Substitutions in a nanobody against a SpoVG family protein

An arginine stands midway along a strand near the start of the target, offering both a positive charge and a long stem against which other side chains can pack. The target is a septation protein of the SpoVG family from Actinomycetes, possibly a single domain of it, and the site comprises this stretch of strand and an alanine-rich face of a helix. The binder is a nanobody of 118 residues.

Target sequence: MRPEITRVKITHIPDDTARGFLCEAAAYIGDFLVITDMRLIREPDATYSLRMPSQYNPSKGRRYEVYHPINRDFYAALRDSIVAAYESAKGARP

Starting nanobody: EVQLVESGGGLVQPGGSLRLSCAASDYIVSVGPMGWYRQAPGKGREFVAAIFINGITKYADSVKGRFTISRDNSKNTVYLQMNSLRAEDTAVYYCAADSLVKPDSDYWGQGTQVTVSS

Predicted structure:
């Protein structure tokens, strides 16, 4: 059973996407949750990855995701919805 | 550029039916929410119906059970089937599509007139 992604928003597109960071995005899950601050990345092999926001943990000296999908099909649906929205919003810009 | 073109409006008697179409260009109708709004003379624009990415629909209470929103991805078109029309449904009907960006905004069509009159 897949959670319902009802809309997505591209919240930021950087001036230079050549390094692989394509956009920041948010997604709405039904009418009860918005998840924010995700980053869409184009990897060197031309695939897409979706990165969740992270926080630095000084005790461990590394960053940890604030939240993450645990279901791989939901992660893929989230990524694919954001890719489609990014491509549409990018194409609509002057 | 994104364009939304409504069609299918007209004059119809009470109890009749019409189907409105919204053909989109430079916007894939399944990438974000799309919907219909209407504006009667002397009134503000009001929500009628929406369809979301996952296909879930929402309707204003005044049209539930009478109106059906749908989309056809192969024709890149969104429809509003309007049945059991009443005089109070008379309005200009507008198609809207989510801009997919912040700040929140929508693309709008030019509108199509629906007139329900005996």
């Amino acid at each position: 059973m897949r959670p319902e992604i009802t809309r997505v928003k591209i919240t930021h597109i950087p001036d230079d996407t050549a390094r692989g960071f394509l956009c920041e995005a948010a997604a709405y899950i039904g009418d009860f949750l918005v998840i924010t601050d995700m980053r869409l990345i184009r990897e060197p092999d031309a695939t897409y990855s979706l990165r969740m926001p992270s926080q630095y943990n000084p005790s461990k000296g590394r960053r940890y995701e604030v939240y993450h999908p645990i279901n791989r099909d939901f992660y893929a649906a989230l990524r694919d919805s954001i890719v489609a929205a990014y491509e549409s919003a990018k194409g609509a810009r002057p | 550029e994104v364009q939304l073109v409504e069609s299918g409006g007209g004059l119809v008697q009470p109890g009749g039916s019409l189907r409105l179409s919204c053909a989109a260009s430079d916007y894939i109708v399944s990438v974000g929410p799309m919907g219909w709004y209407r504006q009667a003379p002397g009134k503000g624009r009001e929500f009628v119906a929406a369809i979301f990415i996952n296909g879930i629909t929402k309707y204003a209470d005044s049209v539930k059970g009478r109106f059906t929103i749908s989309r056809d991805n192969s024709k890149n078109t969104v429809y509003l089937q309007m049945n059991s029309l009443r005089a109070e449904d008379t309005a200009v009907y507008y198609c809207a599509a989510d801009s997919l960006v912040k700040p929140d905004s929508d693309y709008w069509g030019q509108g199509t007139q629906v007139t329900v009159s005996s």

Residues are numbered sequentially along each chain, without an antibody numbering scheme. All structures and effects described here come from computation, and none from experiment.

In the starting model, the binder's CDR2 and CDR3 loops form backbone hydrogen bonds with the target strand at Thr6 and Ile10, respectively. Between these points, target Arg7 meets the binder's Pro33, Ile53 and Asp98, while the binder's Val31 and Leu100 rest on the helix. Each variant is built on and compared with the template, meaning the best design so far.

With Lys102Val in CDR3, predicted affinity for the target is about unchanged. The lysine packs against target Thr11, and its backbone hydrogen-bonds to that of target Ile10. Valine keeps the packing but loses the hydrogen bond, at no evident net cost in this setting. The starting design remains the template.

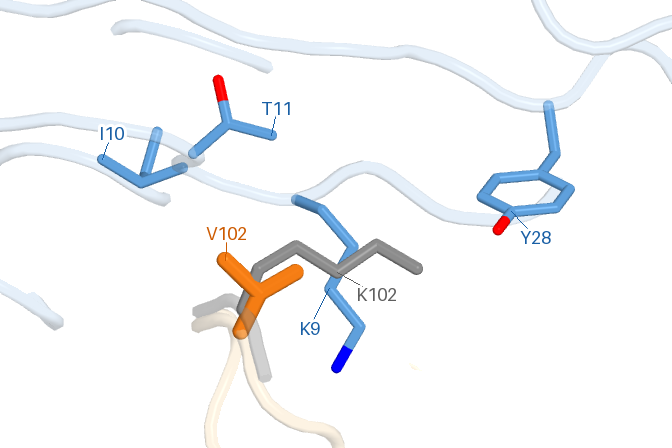
Lys102Val near target Lys9, Ile10 and Thr11, with the old side chain in gray, the new one in orange and target residues in blue. Throughout, dashed lines are the polar contacts of just the one model drawn; the description keeps to bonds found in a majority of the models.

Under Tyr27Asp in CDR1, predicted affinity goes down. The tyrosine only grazes Ser88 on the target helix, yet with aspartate the binder finds no reliable placement. So light a contact hardly explains the loss; the ring may help shape its own loop in a way that a short, charged side chain cannot. The tyrosine stays.

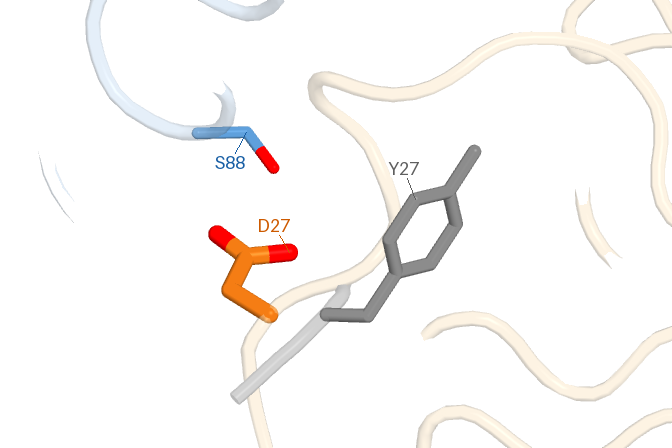
Tyr27Asp laid onto the template's pose, beside target Ser88.

The Val31Trp variant, also in CDR1, is predicted to be a weaker binder. Valine lies against target Ala84, and with tryptophan the binding mode becomes uncertain. Alanines make a shallow nonpolar surface on a helix, and a large double ring may not fit where a compact side chain already reaches it. The template keeps valine.

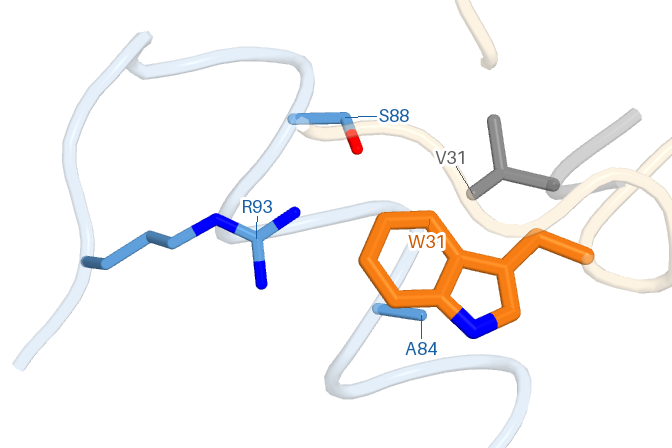
Val31Trp with target Ala84, Ser88 and Arg93.

Ile56Ser in CDR2 is classed as affinity-enhancing in the prediction. The isoleucine brushes target Glu4, whereas the serine brushes target Thr6. Neither contact is substantial enough to account for the gain, although a small hydroxyl side chain plausibly suits these polar neighbours better than a hydrocarbon does. This variant becomes the template.

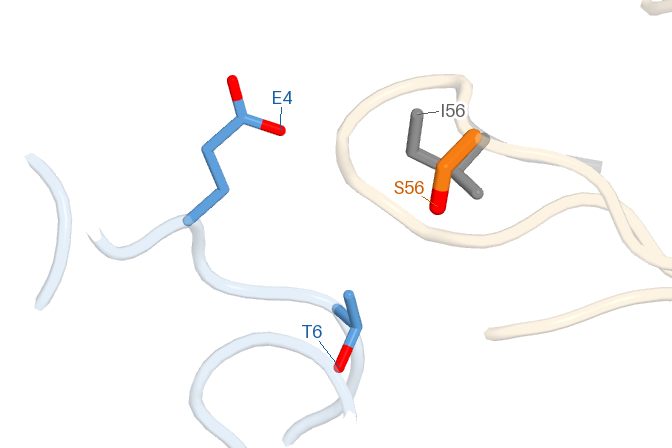
Ile56Ser beside target Glu4 and Thr6.

After Val31Tyr, predicted affinity is greatly reduced. In place of valine's contact with target Ala84, there is no dependable model of the complex. Tyrosine and tryptophan both put a rigid aromatic group here, which strengthens the inference that room against the helix is limited. Valine is again retained.

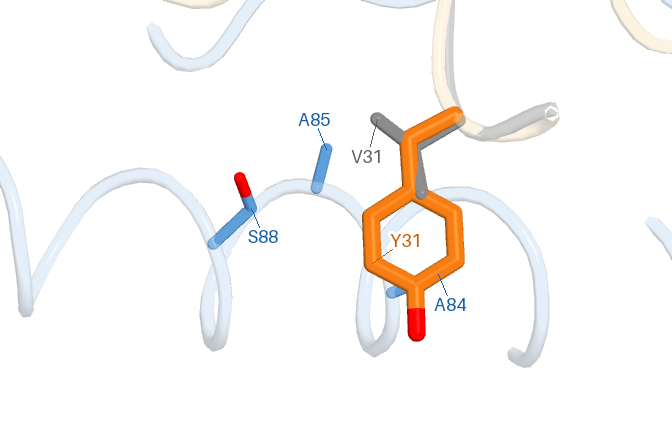
Val31Tyr with target Ala84, Ala85 and Ser88.

Under Phe52Gly in CDR2, computed affinity falls sharply. The phenylalanine ring packs against target Thr6, and without it the binder has no well-defined position. Glycine removes the surface that can cover the threonine's methyl group and also loosens the backbone, so both packing and loop shape may suffer. The substitution is dropped.

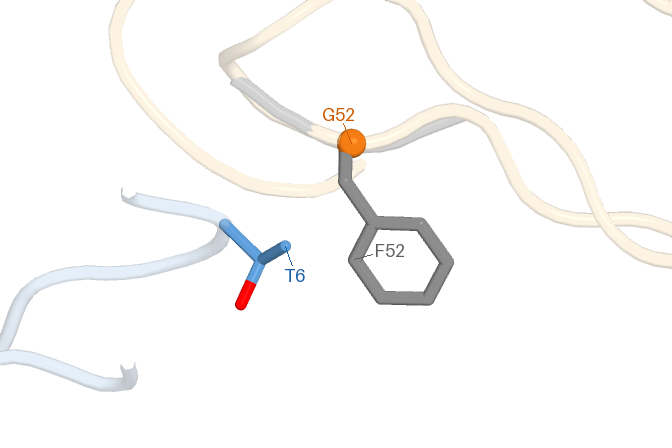
Phe52Gly laid onto the template's pose, beside target Thr6.

The verdict on Ile53Tyr, at the next position, is a severely impaired binder by prediction. Isoleucine packs along target Thr6, Arg7 and Val8 while its backbone hydrogen-bonds to that of Thr6. The tyrosine variant cannot be placed with confidence. Backbone pairing requires close approach, and a longer, wider side chain probably holds the chains apart. Isoleucine stays.

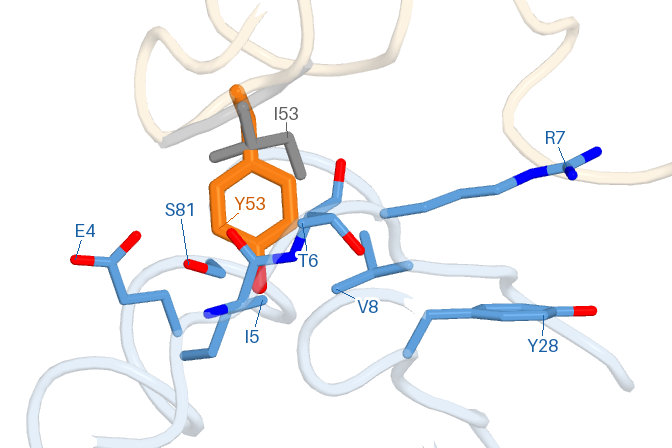
Ile53Tyr laid onto the template's pose, with target residues including Thr6, Arg7, Val8 and Ser81.

Ile28Pro in CDR1 and Asn54Gly in CDR2, made together, are predicted to enhance affinity. The binder's Ile28 has no consistent contact with the target, and the proline just reaches target Ser88. In the template, Asn54 packs against target Glu4 and Ile5, hydrogen-bonds to Glu4 and pairs its backbone with that of Ile5. Glycine gives up the packing, keeps the pairing and bonds to Glu4 through its own backbone.

Elsewhere, the binder's Ser56 now hydrogen-bonds to target Glu4 through both backbone and side chain, and its Val31 gains contact with target Ala85. Glycine may let CDR2 turn closely around the glutamate, and proline may stiffen CDR1, but neither is tested alone, so the credit belongs to the pair. Both enter the template.

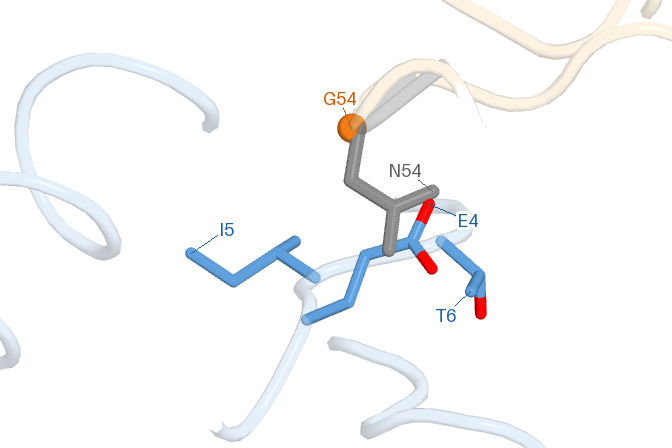
Asn54Gly with target Glu4, Ile5 and Thr6.

When Lys102Val is made on this template, predicted affinity is greatly reduced. The lysine still provides the backbone bond to target Ile10 and the packing on Thr11, but this time valine leaves no credible binding mode. The contacts do not explain why the same substitution was neutral before. The templates differ at binder positions 28, 54 and 56, so tolerance in one loop may depend on the others. Lysine is kept.

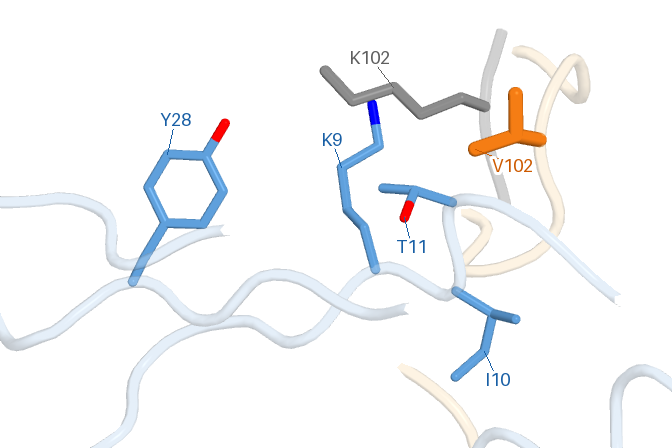
Lys102Val near target Lys9, Ile10 and Thr11.

Under Pro33Ala in CDR1, expected affinity drops steeply. Proline packs against target Arg7, whereas alanine makes only glancing contact with Thr6 and Arg7. The binder shifts on the target, losing the contact of its Val31 with target Ala85 and the backbone hydrogen bond from its Val101 to target Lys9. The proline ring seems to act as a rigid support against the arginine, helping to seat the rest of the interface. It stays in the template.

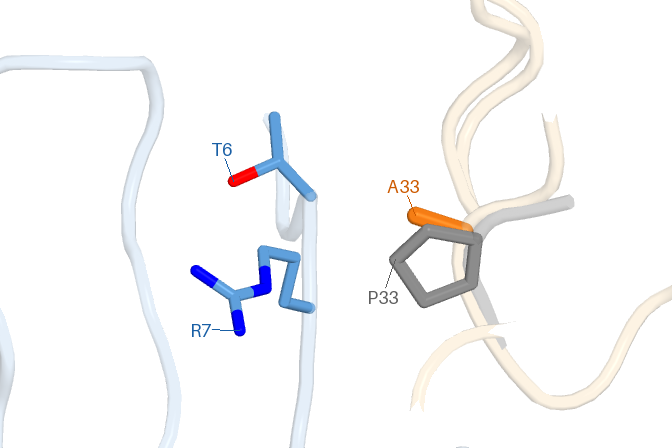
Pro33Ala beside target Thr6 and Arg7.

The variant combining Val31Pro in CDR1 with Leu100Ile in CDR3 is predicted to be a much poorer binder. Valine packs on target Ala84 and Ala85, while leucine packs on Ala85 and pairs its backbone with target Ile10. With both replaced, the model settles on no reliable arrangement. Proline restricts the backbone and isoleucine branches closer to it than leucine does, so either could disturb the fit against the helix. Their effects cannot be separated, and neither is kept.

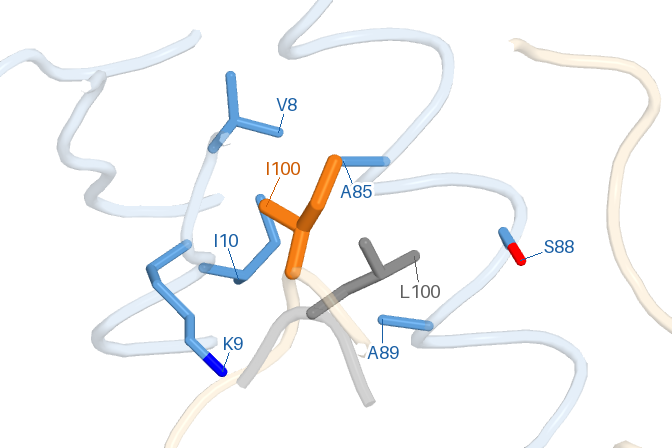
Leu100Ile laid onto the template's pose, with target residues including Ile10, Ala85 and Ser88.

Val31Ile together with Ser56Arg is classed as strongly affinity-reducing in the prediction. The template has valine against target Ala84 and Ala85 and serine hydrogen-bonded to target Glu4; the variant has no trustworthy placement. Arginine might seem a natural partner for glutamate, but its length could disrupt the close fit that serine allows. Isoleucine's extra carbon could also crowd the helix. Either or both may be responsible, and the template is unchanged.

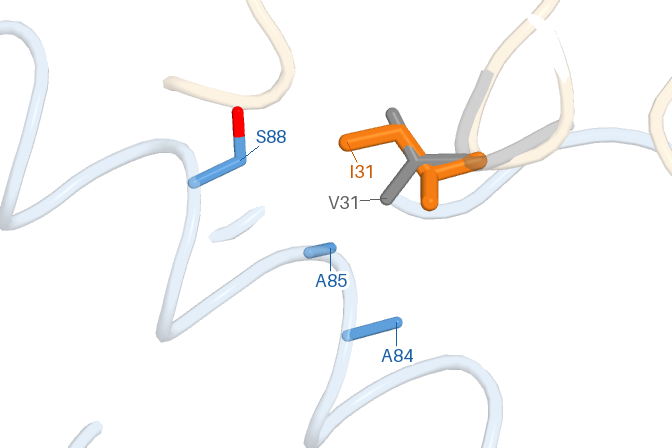
Val31Ile with target Ala84, Ala85 and Ser88.

After Tyr107Leu in CDR3, modelled affinity is far lower. The tyrosine lightly touches target Ala92, leucine makes no lasting contact, and the backbone hydrogen bond from the binder's Val101 to target Lys9 disappears. The direct contact looks too small to explain the effect, so the ring may be supporting the shape of CDR3. Tyrosine is retained.

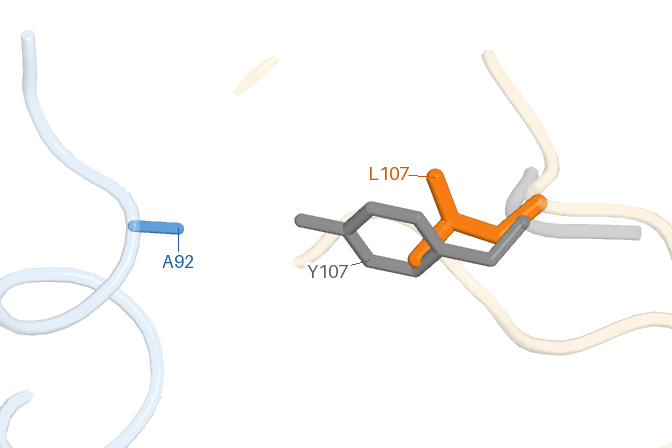
Tyr107Leu near target Ala92.

Under Tyr107Thr, predicted affinity also goes down sharply. The faint contact with target Ala92 gives way to an uncertain binding mode. Neither a nonpolar side chain nor a small hydroxyl-bearing one replaces this tyrosine, which is consistent with a structural role for its ring. The template stands.

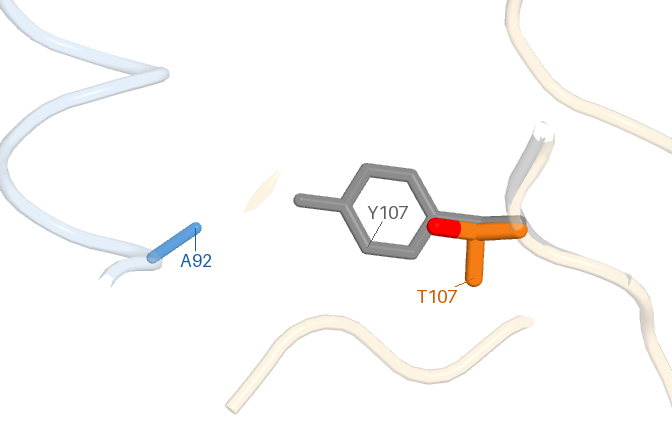
Tyr107Thr laid onto the template's pose, near target Ala92.

The Pro103Asp variant, in CDR3, is predicted to be an improved binder. Neither residue makes steady contact with the target, but the contacts around them change. The binder's Asp98 gains packing against target Arg7, its Ser99 gains a backbone hydrogen bond to target Lys9, and its Leu100 reaches target Ser88. Meanwhile, the binder's Val101 loses its backbone bond to Lys9, and its Asp104 loses salt bridges to Arg7 and Lys9.

Removing the proline probably lets the loop settle differently, and a negative charge may suit the approach to this basic strand. The outcome shows that a design can give up salt bridges and still gain in the prediction. This variant becomes the template.

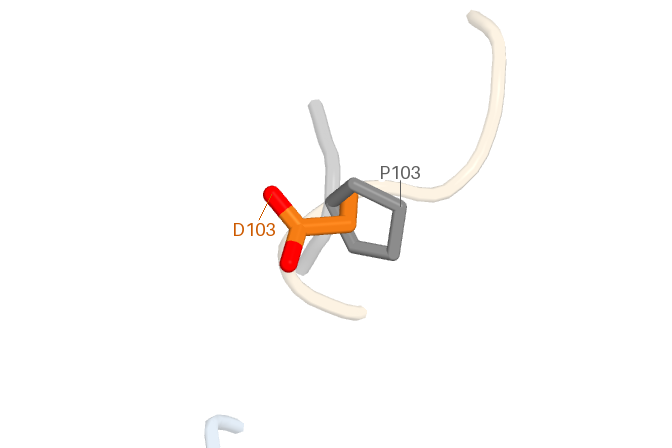
Pro103Asp, with no target residue close enough to be drawn.

Gly54Tyr in CDR2 is classed as strongly affinity-reducing in the prediction. Glycine uses its backbone to hydrogen-bond to target Glu4 and to the backbone of Ile5. Tyrosine packs on target Glu4, Ile5 and Ala77, and hydrogen-bonds to Ser81 and the backbone of Ala77. However, both of glycine's bonds are lost, as is the backbone bond from the binder's Gly55 to Glu4. The new side-chain contacts apparently cannot repay the disruption of the turn, and glycine is kept.

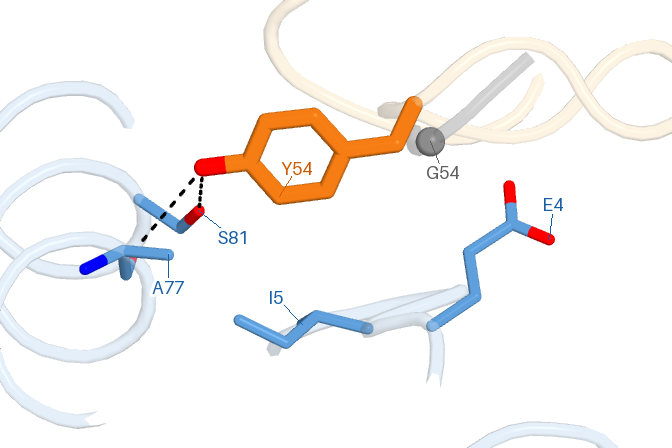
Gly54Tyr with target Glu4, Ile5, Ala77 and Ser81.

The best design overall carries Ile28Pro, Asn54Gly, Ile56Ser and Pro103Asp. Its predicted affinity is far better than that of the starting nanobody, and its interface is modelled with confidence.

Final nanobody: EVQLVESGGGLVQPGGSLRLSCAASDYPVSVGPMGWYRQAPGKGREFVAAIFIGGSTKYADSVKGRFTISRDNSKNTVYLQMNSLRAEDTAVYYCAADSLVKDDSDYWGQGTQVTVSS

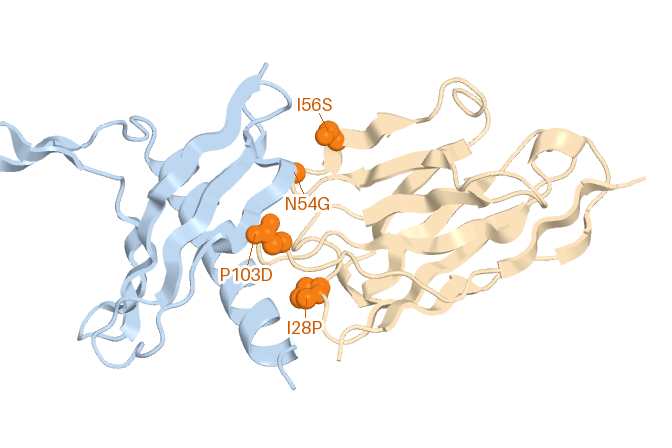
The whole final complex, with the target in pale blue, the binder in pale orange and side chains that differ from the start as orange spheres.

For this target, the predictions favor a binder that pairs its backbone with the strand in two regions: binder positions 53 and 54 with target Thr6 and Ile5, and positions 100 and 102 with target Ile10. Target Glu4 is best served by a compact turn, here the binder's Gly54, Gly55 and Ser56, offering backbone groups and a small hydroxyl. The middle of the strand suits close nonpolar packing from the binder's Pro33, Phe52 and Ile53. Target Arg7 and Lys9 pair with an acidic side chain, the binder's Asp98, while its Ser99 adds hydrogen bonds to Lys9 and its Lys102 packs on target Thr11. The helix face at target Ala84, Ala85 and Ser88 suits modest aliphatic side chains, the binder's Val31 and Leu100.

The predictions disfavor aromatic bulk at binder positions 31, 53 and 54, trimming Pro33 or Phe52, and valine at 102 once the other loops have changed. They also favor keeping the binder's Tyr27 and Tyr107 and choosing aspartate over proline at 103, so residues with little or no target contact deserve attention too. Above all, they favor preserving the close backbone fit along the strand, even where a larger side chain would offer more contact.